# Fitting a nanobody to uroporphyrin-III C-methyltransferase

How does a binder grip a surface where acidic and basic side chains lie among hydrophobic ones? Covering a charged group strips away its water, a cost that new interactions must repay. This site on uroporphyrin-III C-methyltransferase poses that problem across helices, strands and loops.

Target sequence: MPNIELKRIYEEPQKTDGFRILVDKLWPRGIKKEDAAIDLWLKEIAPSDALRKWFDHDAQKWADFQKRYANELEEKNDLLDKIKEKAKEQKVTLLFASKETEHNNAVALLNILHHRTQ

Starting nanobody: QWQLVESGGGLVQAGGSLRLSCTASGFTFRSYQMGWYRQTAGNEREWVAWISIRGRTLYADSVKGRFTISRDNAKNTVYLQMNSLKPEDTAVYYCAASDPSTGGLLNPDYWGQGTPVTVSS

Predicted structure:
């Protein structure tokens, strides 16, 4: 079972978050860098600008968004591997900014990581 | 102007150890993530080790268990302890710094000039 969890970056950091990775392409609005408490900003793993704009937070596109995002990640296995390898050592928390907590890029990334680990 | 200066490189026999240092100036060191990278002739620069502003670490598979990254914010210095060195570790080693809000693992903001390391058989 992967030791990977999700959290909005606007929630208060906790020591139990472990290794904290921001997976959005854009820096979260209103967060100072010294307050972010991130260990790694892996912006290269985020969905492409084209995919993000196409999705536009449309829940009806959610299934298709996940398929398209998984296709983009086929060329980024080294980034996925960095997350998976770290999770073997300690808890990893994937951070995201979106107020939409169920249909966002971080949820999609976790689903992709979980599916490929099986 | 910012500056990153690596030191501690040199010639060492396989199985040996080296400790690299990188001293920073011209920016607020404690607010920057630090990394070590290496480059062999004819190849792209590859990431080796990473340490966050919170002191959390990440390593490339090829060096895990052998290399240790650490930082001393009072001395504005990041270190790379390299143990059990192999000829394959021969490279020019660079330290790099990344602002959490602008830089990342693959695109650091600042680079040092590099320090050569040669591991002989």
């Amino acid at each position: 079972m992967p030791n990977i969890e999700l959290k909005r970056i606007y929630e208060e950091p906790q020591k139990t978050d472990g290794f904290r990775i921001l997976v959005d392409k854009l820096w979260p609005r209103g967060i100072k860098k010294e307050d972010a408490a991130i260990d790694l900003w892996l912006k290269e793993i985020a969905p492409s600008d084209a995919l993000r704009k196409w999705f536009d937070h449309d829940a009806q596109k959610w299934a298709d968004f996940q398929k398209r995002y998984a296709n983009e990640l086929e060329e980024k296995n080294d980034l996925l591997d960095k997350i998976k390898e770290k999770a073997k050592e300690q808890k990893v928390t994937l951070l995201f900014a979106s107020k939409e907590t169920e249909h966002n890029n971080a949820v999609a990334l976790l689903n992709i990581l979980h599916h490929r680990t099986q | 102007q910012w500056q990153l200066v690596e030191s501690g490189g040199g010639l060492v026999q396989a199985g040996g150890s080296l400790r690299l240092s990188c001293t920073a100036s011209g920016f607020t060191f404690r607010s920057y993530q630090m990394g070590w990278y290496r480059q062999t002739a004819g190849n792209e620069r590859e990431w080796v080790a990473w340490i966050s502003i919170r002191g959390r670490t990440l390593y490339a598979d090829s060096v895990k268990g052998r290399f240790t990254i650490s930082r001393d914010n009072a001395k504005n210095t990041v270190y790379l302890q390299m143990n059990s060195l192999k000829p394959e570790d021969t490279a020019v080693y660079y330290c790099a710094a990344s602002d959490p809000s602008t830089g990342g693992l693959l695109n650091p903001d600042y680079w040092g000039q590099g320090t050569p390391v040669t591991v002989s058989s």

All structures and binding effects here come from computation rather than experiment. Numbering runs sequentially along each chain, not by an antibody scheme. Each mutant is compared with the reference, the best design so far, and its mutations are kept only if it becomes the new reference.

## 1. Position 101

In the binder's CDR3 loop, S101 rests against target W27. What does S to I at position 101 do?

Result: Predicted binding is reduced, and no reliable pose emerges. A branched side chain may fit poorly here, despite the aromatic neighbor.

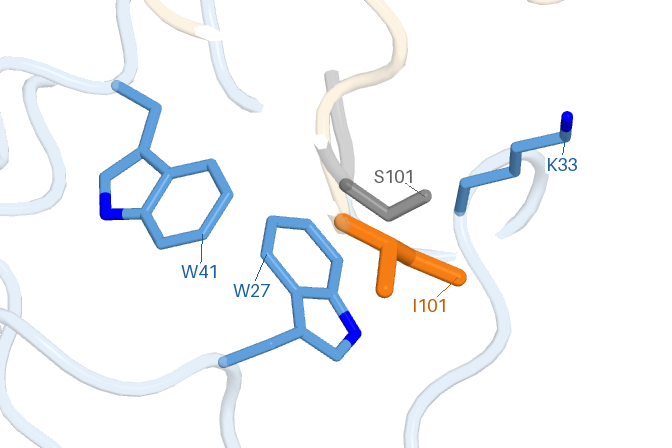
S to I at position 101 near target W27, K33 and W41, with the old side chain gray, the new one orange and target residues blue. Dashes in these pictures mark polar contacts in a single prediction; the text goes by what most predictions agree on, which may be fewer bonds.

## 2. Position 107

N107 in CDR3 only grazes target K43 and E44. How does N to P at position 107 fare?

Result: The mutation is computed to be strongly unfavorable, leaving the pose uncertain. Proline restricts the backbone and may distort the loop.

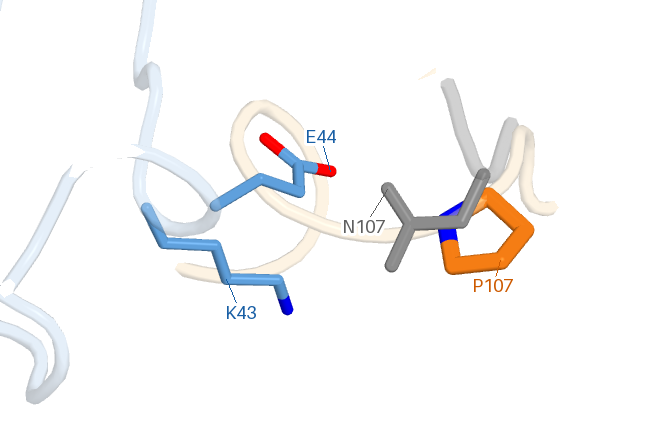
N to P at position 107, overlaid on the reference pose beside target K43 and E44.

## 3. Position 104

Binder G104 makes marginal contact with target W41. What follows from G to Y at position 104?

Result: It is predicted to impair binding. There is no dependable pose to inspect, but the ring may be too bulky.

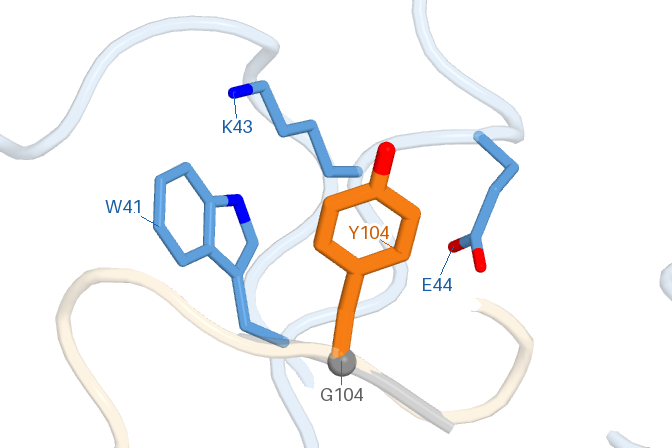
G to Y at position 104, with target W41, K43 and E44.

## 4. Position 54

R54 in CDR2 lies against target A37 and D39, hydrogen bonding to the former's backbone and forming a salt bridge with the latter. The target's like-charged R20 is close. What about R to I at position 54?

Result: Predicted binding is sharply reduced, and the binder cannot be placed reliably. Arginine's polar bonds probably outweigh any repulsion.

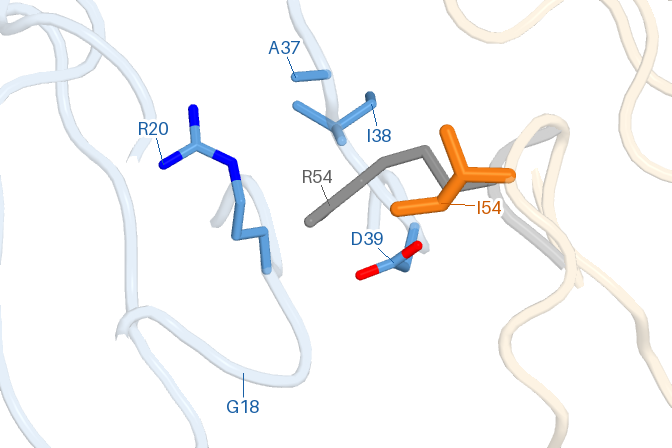
R to I at position 54, overlaid on the reference pose near target R20, A37 and D39.

## 5. Position 53

I53 in CDR2 has no lasting contact with the target. What does I to D at position 53 bring?

Result: Predicted binding is greatly improved, and this mutant becomes the reference. D53 merely brushes target I38, while binder Q33 gains a hydrogen bond to that residue's backbone. The benefit may be indirect, since aspartate's own contact explains little.

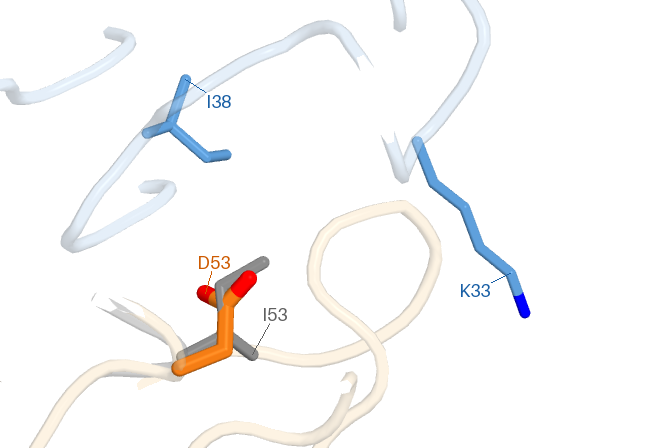
I to D at position 53, with target K33 and I38.

## 6. Positions 56 and 106

Binder R56 hydrogen bonds to the target's G18 backbone and touches its F19 and D39. Binder L106 meets target E44 and L79. How do R to L at position 56 and L to D at position 106 fare together?

Result: The pair is computed to be highly unfavorable, with no trustworthy pose. A lost hydrogen bond or an acid beside target E44 could be responsible.

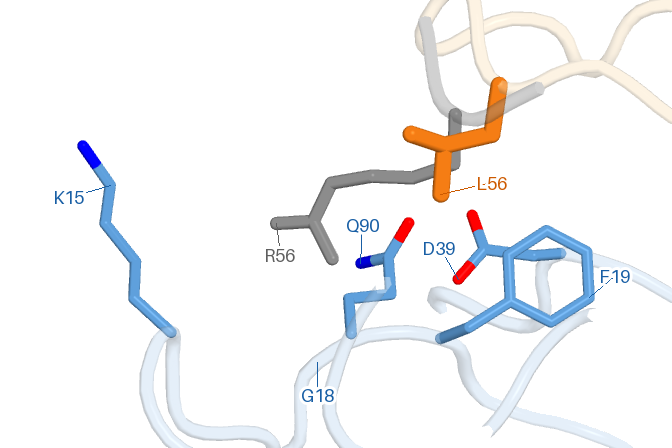
R to L at position 56, with target G18, F19 and D39.

## 7. Positions 56 and 104

Binder R56 still contacts target G18, F19 and D39, and binder G104 skims target W41. What happens with R to N at position 56 plus G to T at position 104?

Result: Together they are predicted to improve binding, and both enter the reference. N56 lies against target F19 and D39, hydrogen bonding to D39. T104 touches target K43 and hydrogen bonds to target E44, while binder T102 loses its backbone bond to K43. The new bonds to acids may help, but neither mutation can be credited alone.

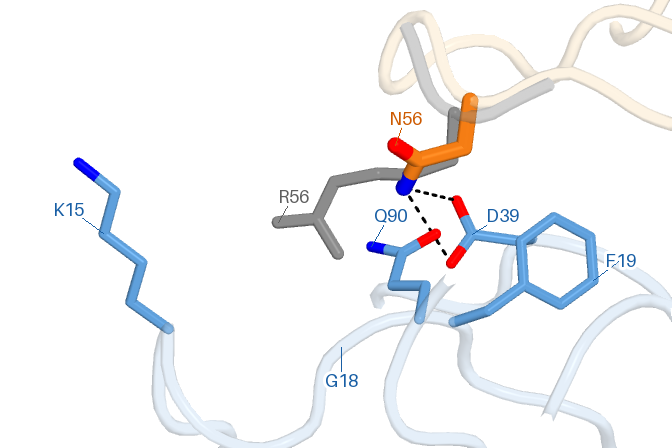
R to N at position 56, with target G18, F19 and D39.

## 8. Position 106

In this reference, binder L106 rests on target E44. Does L to I at position 106 matter?

Result: The mutation is computed to be favorable and joins the reference. I106 reaches target L79 as well as E44, and binder T104 now settles against target W41. Branching nearer the backbone apparently gives a closer fit.

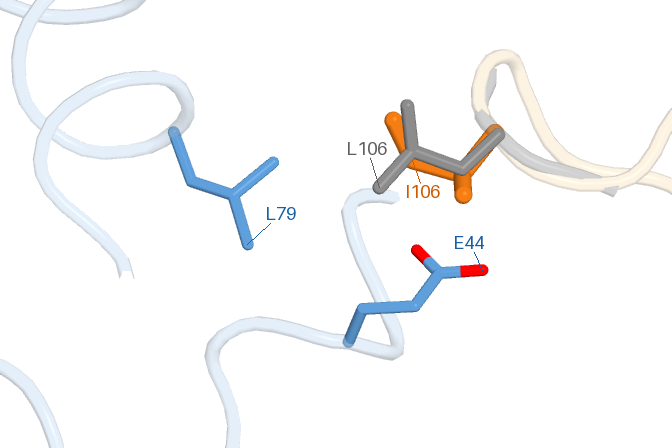
L to I at position 106, with target E44 and L79.

## 9. Position 52

S52 in CDR2 touches target D39 and hydrogen bonds to it. What does S to V at position 52 do?

Result: It is predicted to impair binding severely, and the pose is unresolved. Valine lacks a hydroxyl, so it probably covers the carboxylate without satisfying it.

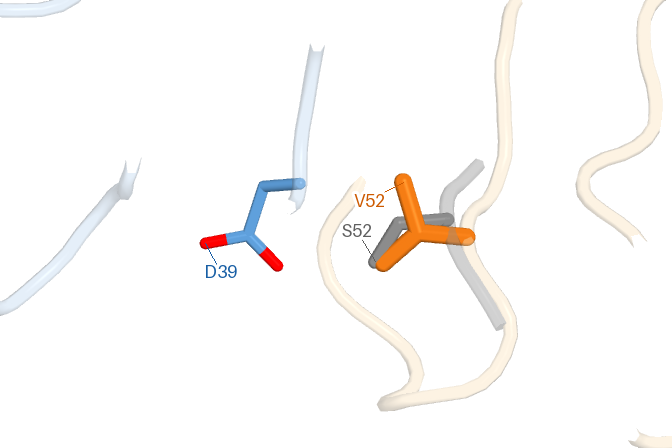
S to V at position 52, with target D39.

## 10. Positions 57 and 105

Binder T57 bonds through its backbone to target K86, and binder L105 sits against target L40 and K82. What comes of T to V at position 57 with L to T at position 105?

Result: Predicted binding is reduced. V57 keeps the backbone bond, while T105 retains target K82 but loses L40. That hydrophobic loss is a plausible cause, though the mutations are not tested separately.

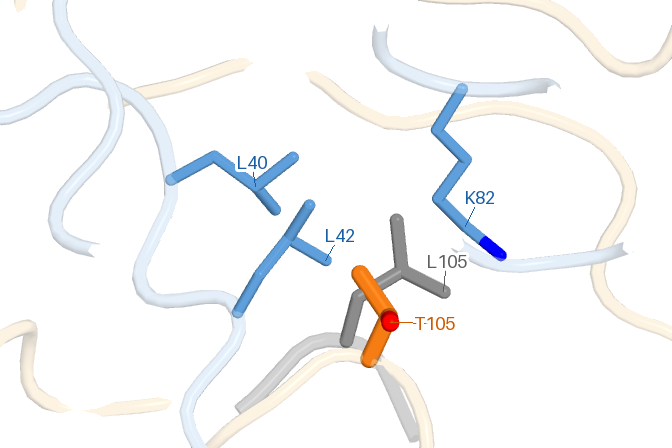
L to T at position 105, with target L40, L42 and K82.

## 11. Position 100

P100 in CDR3 leans on target I38. How does P to W at position 100 compare?

Result: This mutation is computed to be strongly unfavorable. W100 touches target W27, K33 and I38, but binder Q33 loses its bonds to the target backbone at I38 and D39, and binder S101 leaves target W27. The large ring seems to displace more useful contacts.

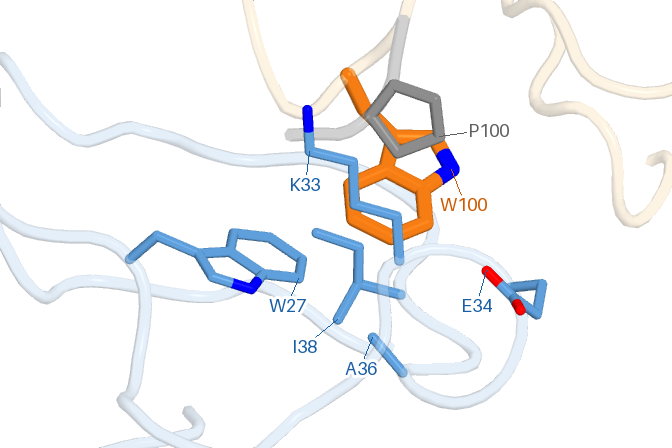
P to W at position 100, with target W27, K33 and I38.

## 12. Position 52

Binder S52 remains hydrogen bonded to target D39. What about S to D at position 52?

Result: Predicted binding is greatly reduced, with no credible pose. The two carboxylates probably repel each other.

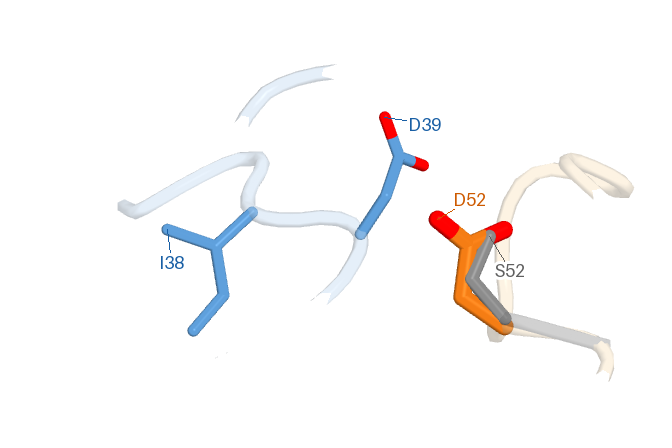
S to D at position 52, overlaid on the reference pose beside target I38 and D39.

## 13. Position 56

Binder N56 contacts target F19 and D39, hydrogen bonding to the latter. What is the effect of N to Q at position 56?

Result: Predicted binding is essentially unchanged, so the reference stays. Q56 keeps both neighbors but bonds to target Q90 instead, and binder Q33 loses its bond to the target's D39 backbone. Gains and losses may roughly cancel.

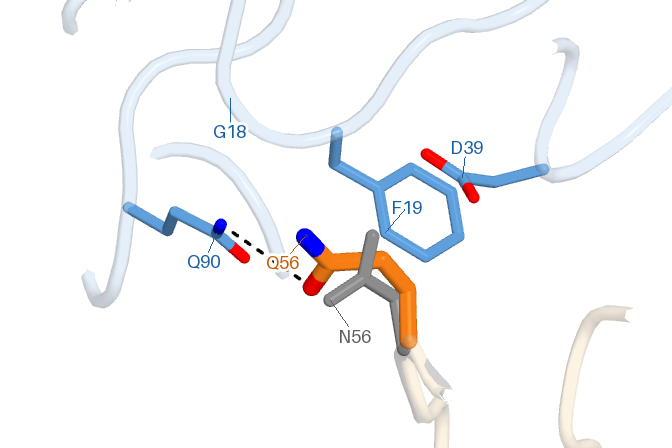
N to Q at position 56, with target F19, D39 and Q90.

## 14. Positions 56 and 106

Binder N56 meets target F19 and D39, while binder I106 spans target E44 and L79. How does N to R at position 56 fare with I to G at position 106?

Result: The combination is predicted to impair binding greatly and yields no reliable pose. Earlier references accommodate R56, so suspicion falls on glycine's missing side chain, although this mutant cannot separate the two.

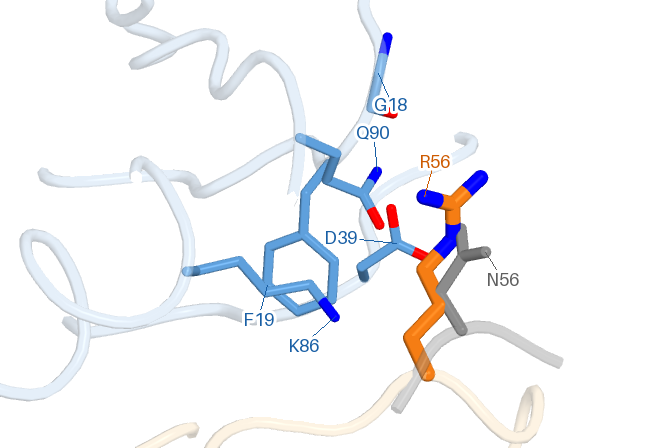
N to R at position 56, with target G18, F19 and D39.

## 15. Position 105

Binder L105 touches target L40 and K82. What does L to F at position 105 do?

Result: Predicted binding is reduced. F105 keeps both contacts and adds target L42, but binder L58 loses target K82, and binder D61 is no longer near the like-charged target E85. The ring may nudge the whole binder out of position.

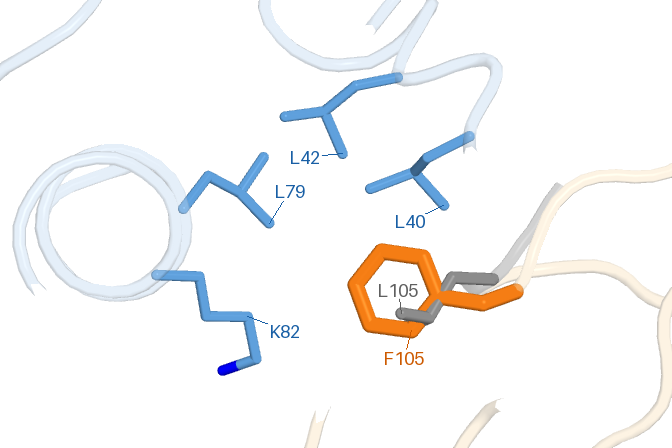
L to F at position 105, with target L40, L42 and K82.

## 16. Position 104

Binder T104 lies against target W41, K43 and E44, hydrogen bonding to E44. What follows from T to F at position 104?

Result: The mutation is computed to be unfavorable. F104 instead meets target L40, L42 and K82 and makes a backbone-to-backbone bond with target W41. Binder L58 trades target K82 for L40, and target E85 loses both its salt bridge with binder K64 and its proximity to binder D61. As with tyrosine, the ring may be too large for this spot.

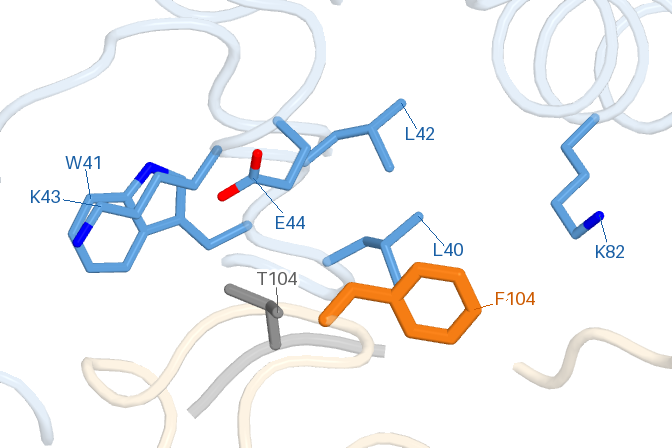
T to F at position 104, with target L40, W41, L42, E44 and K82.

## What the predictions favor

The best design is mutant 8, with predicted binding greatly improved over the start. It carries I to D at position 53, R to N at position 56, G to T at position 104 and L to I at position 106, and its interface is modelled with confidence.

Final nanobody: QWQLVESGGGLVQAGGSLRLSCTASGFTFRSYQMGWYRQTAGNEREWVAWISDRGNTLYADSVKGRFTISRDNAKNTVYLQMNSLKPEDTAVYYCAASDPSTGTLINPDYWGQGTPVTVSS

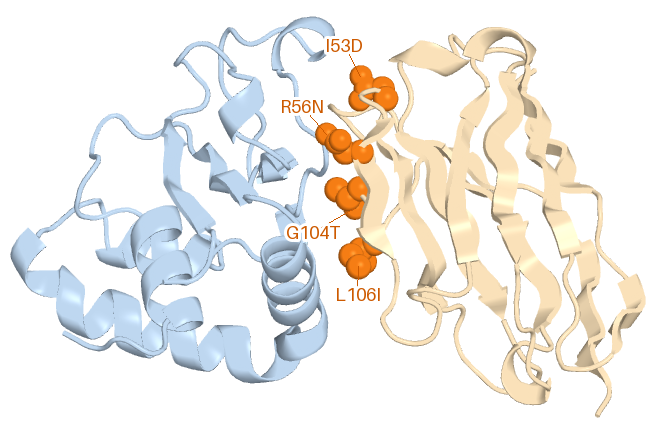
The final complex, with the target pale blue, the binder pale orange and side chains that differ from the start as orange spheres.

The predictions favor surrounding target D39 with polar partners: a small hydroxyl at binder position 52, arginine at 54 and an amide at 56, while binder Q33 and W50 bond to its backbone. At binder position 53, aspartate is much preferred to isoleucine.

In CDR3, they favor proline at 100 against target I38, threonine at 104 bonding to target E44, leucine at 105 on target L40 and K82, and isoleucine at 106 reaching target L79. Salt bridges from binder D99 to target K33 and from binder K64 to target E85 and E89 also feature, though no mutant tests them.

The computed results argue against aromatic rings at binder positions 100, 104 and 105, isoleucine at 54 or 101, proline at 107, and valine or aspartate at 52. Less certainly, they also discourage giving up the branched hydrophobic side chains at 105 and 106.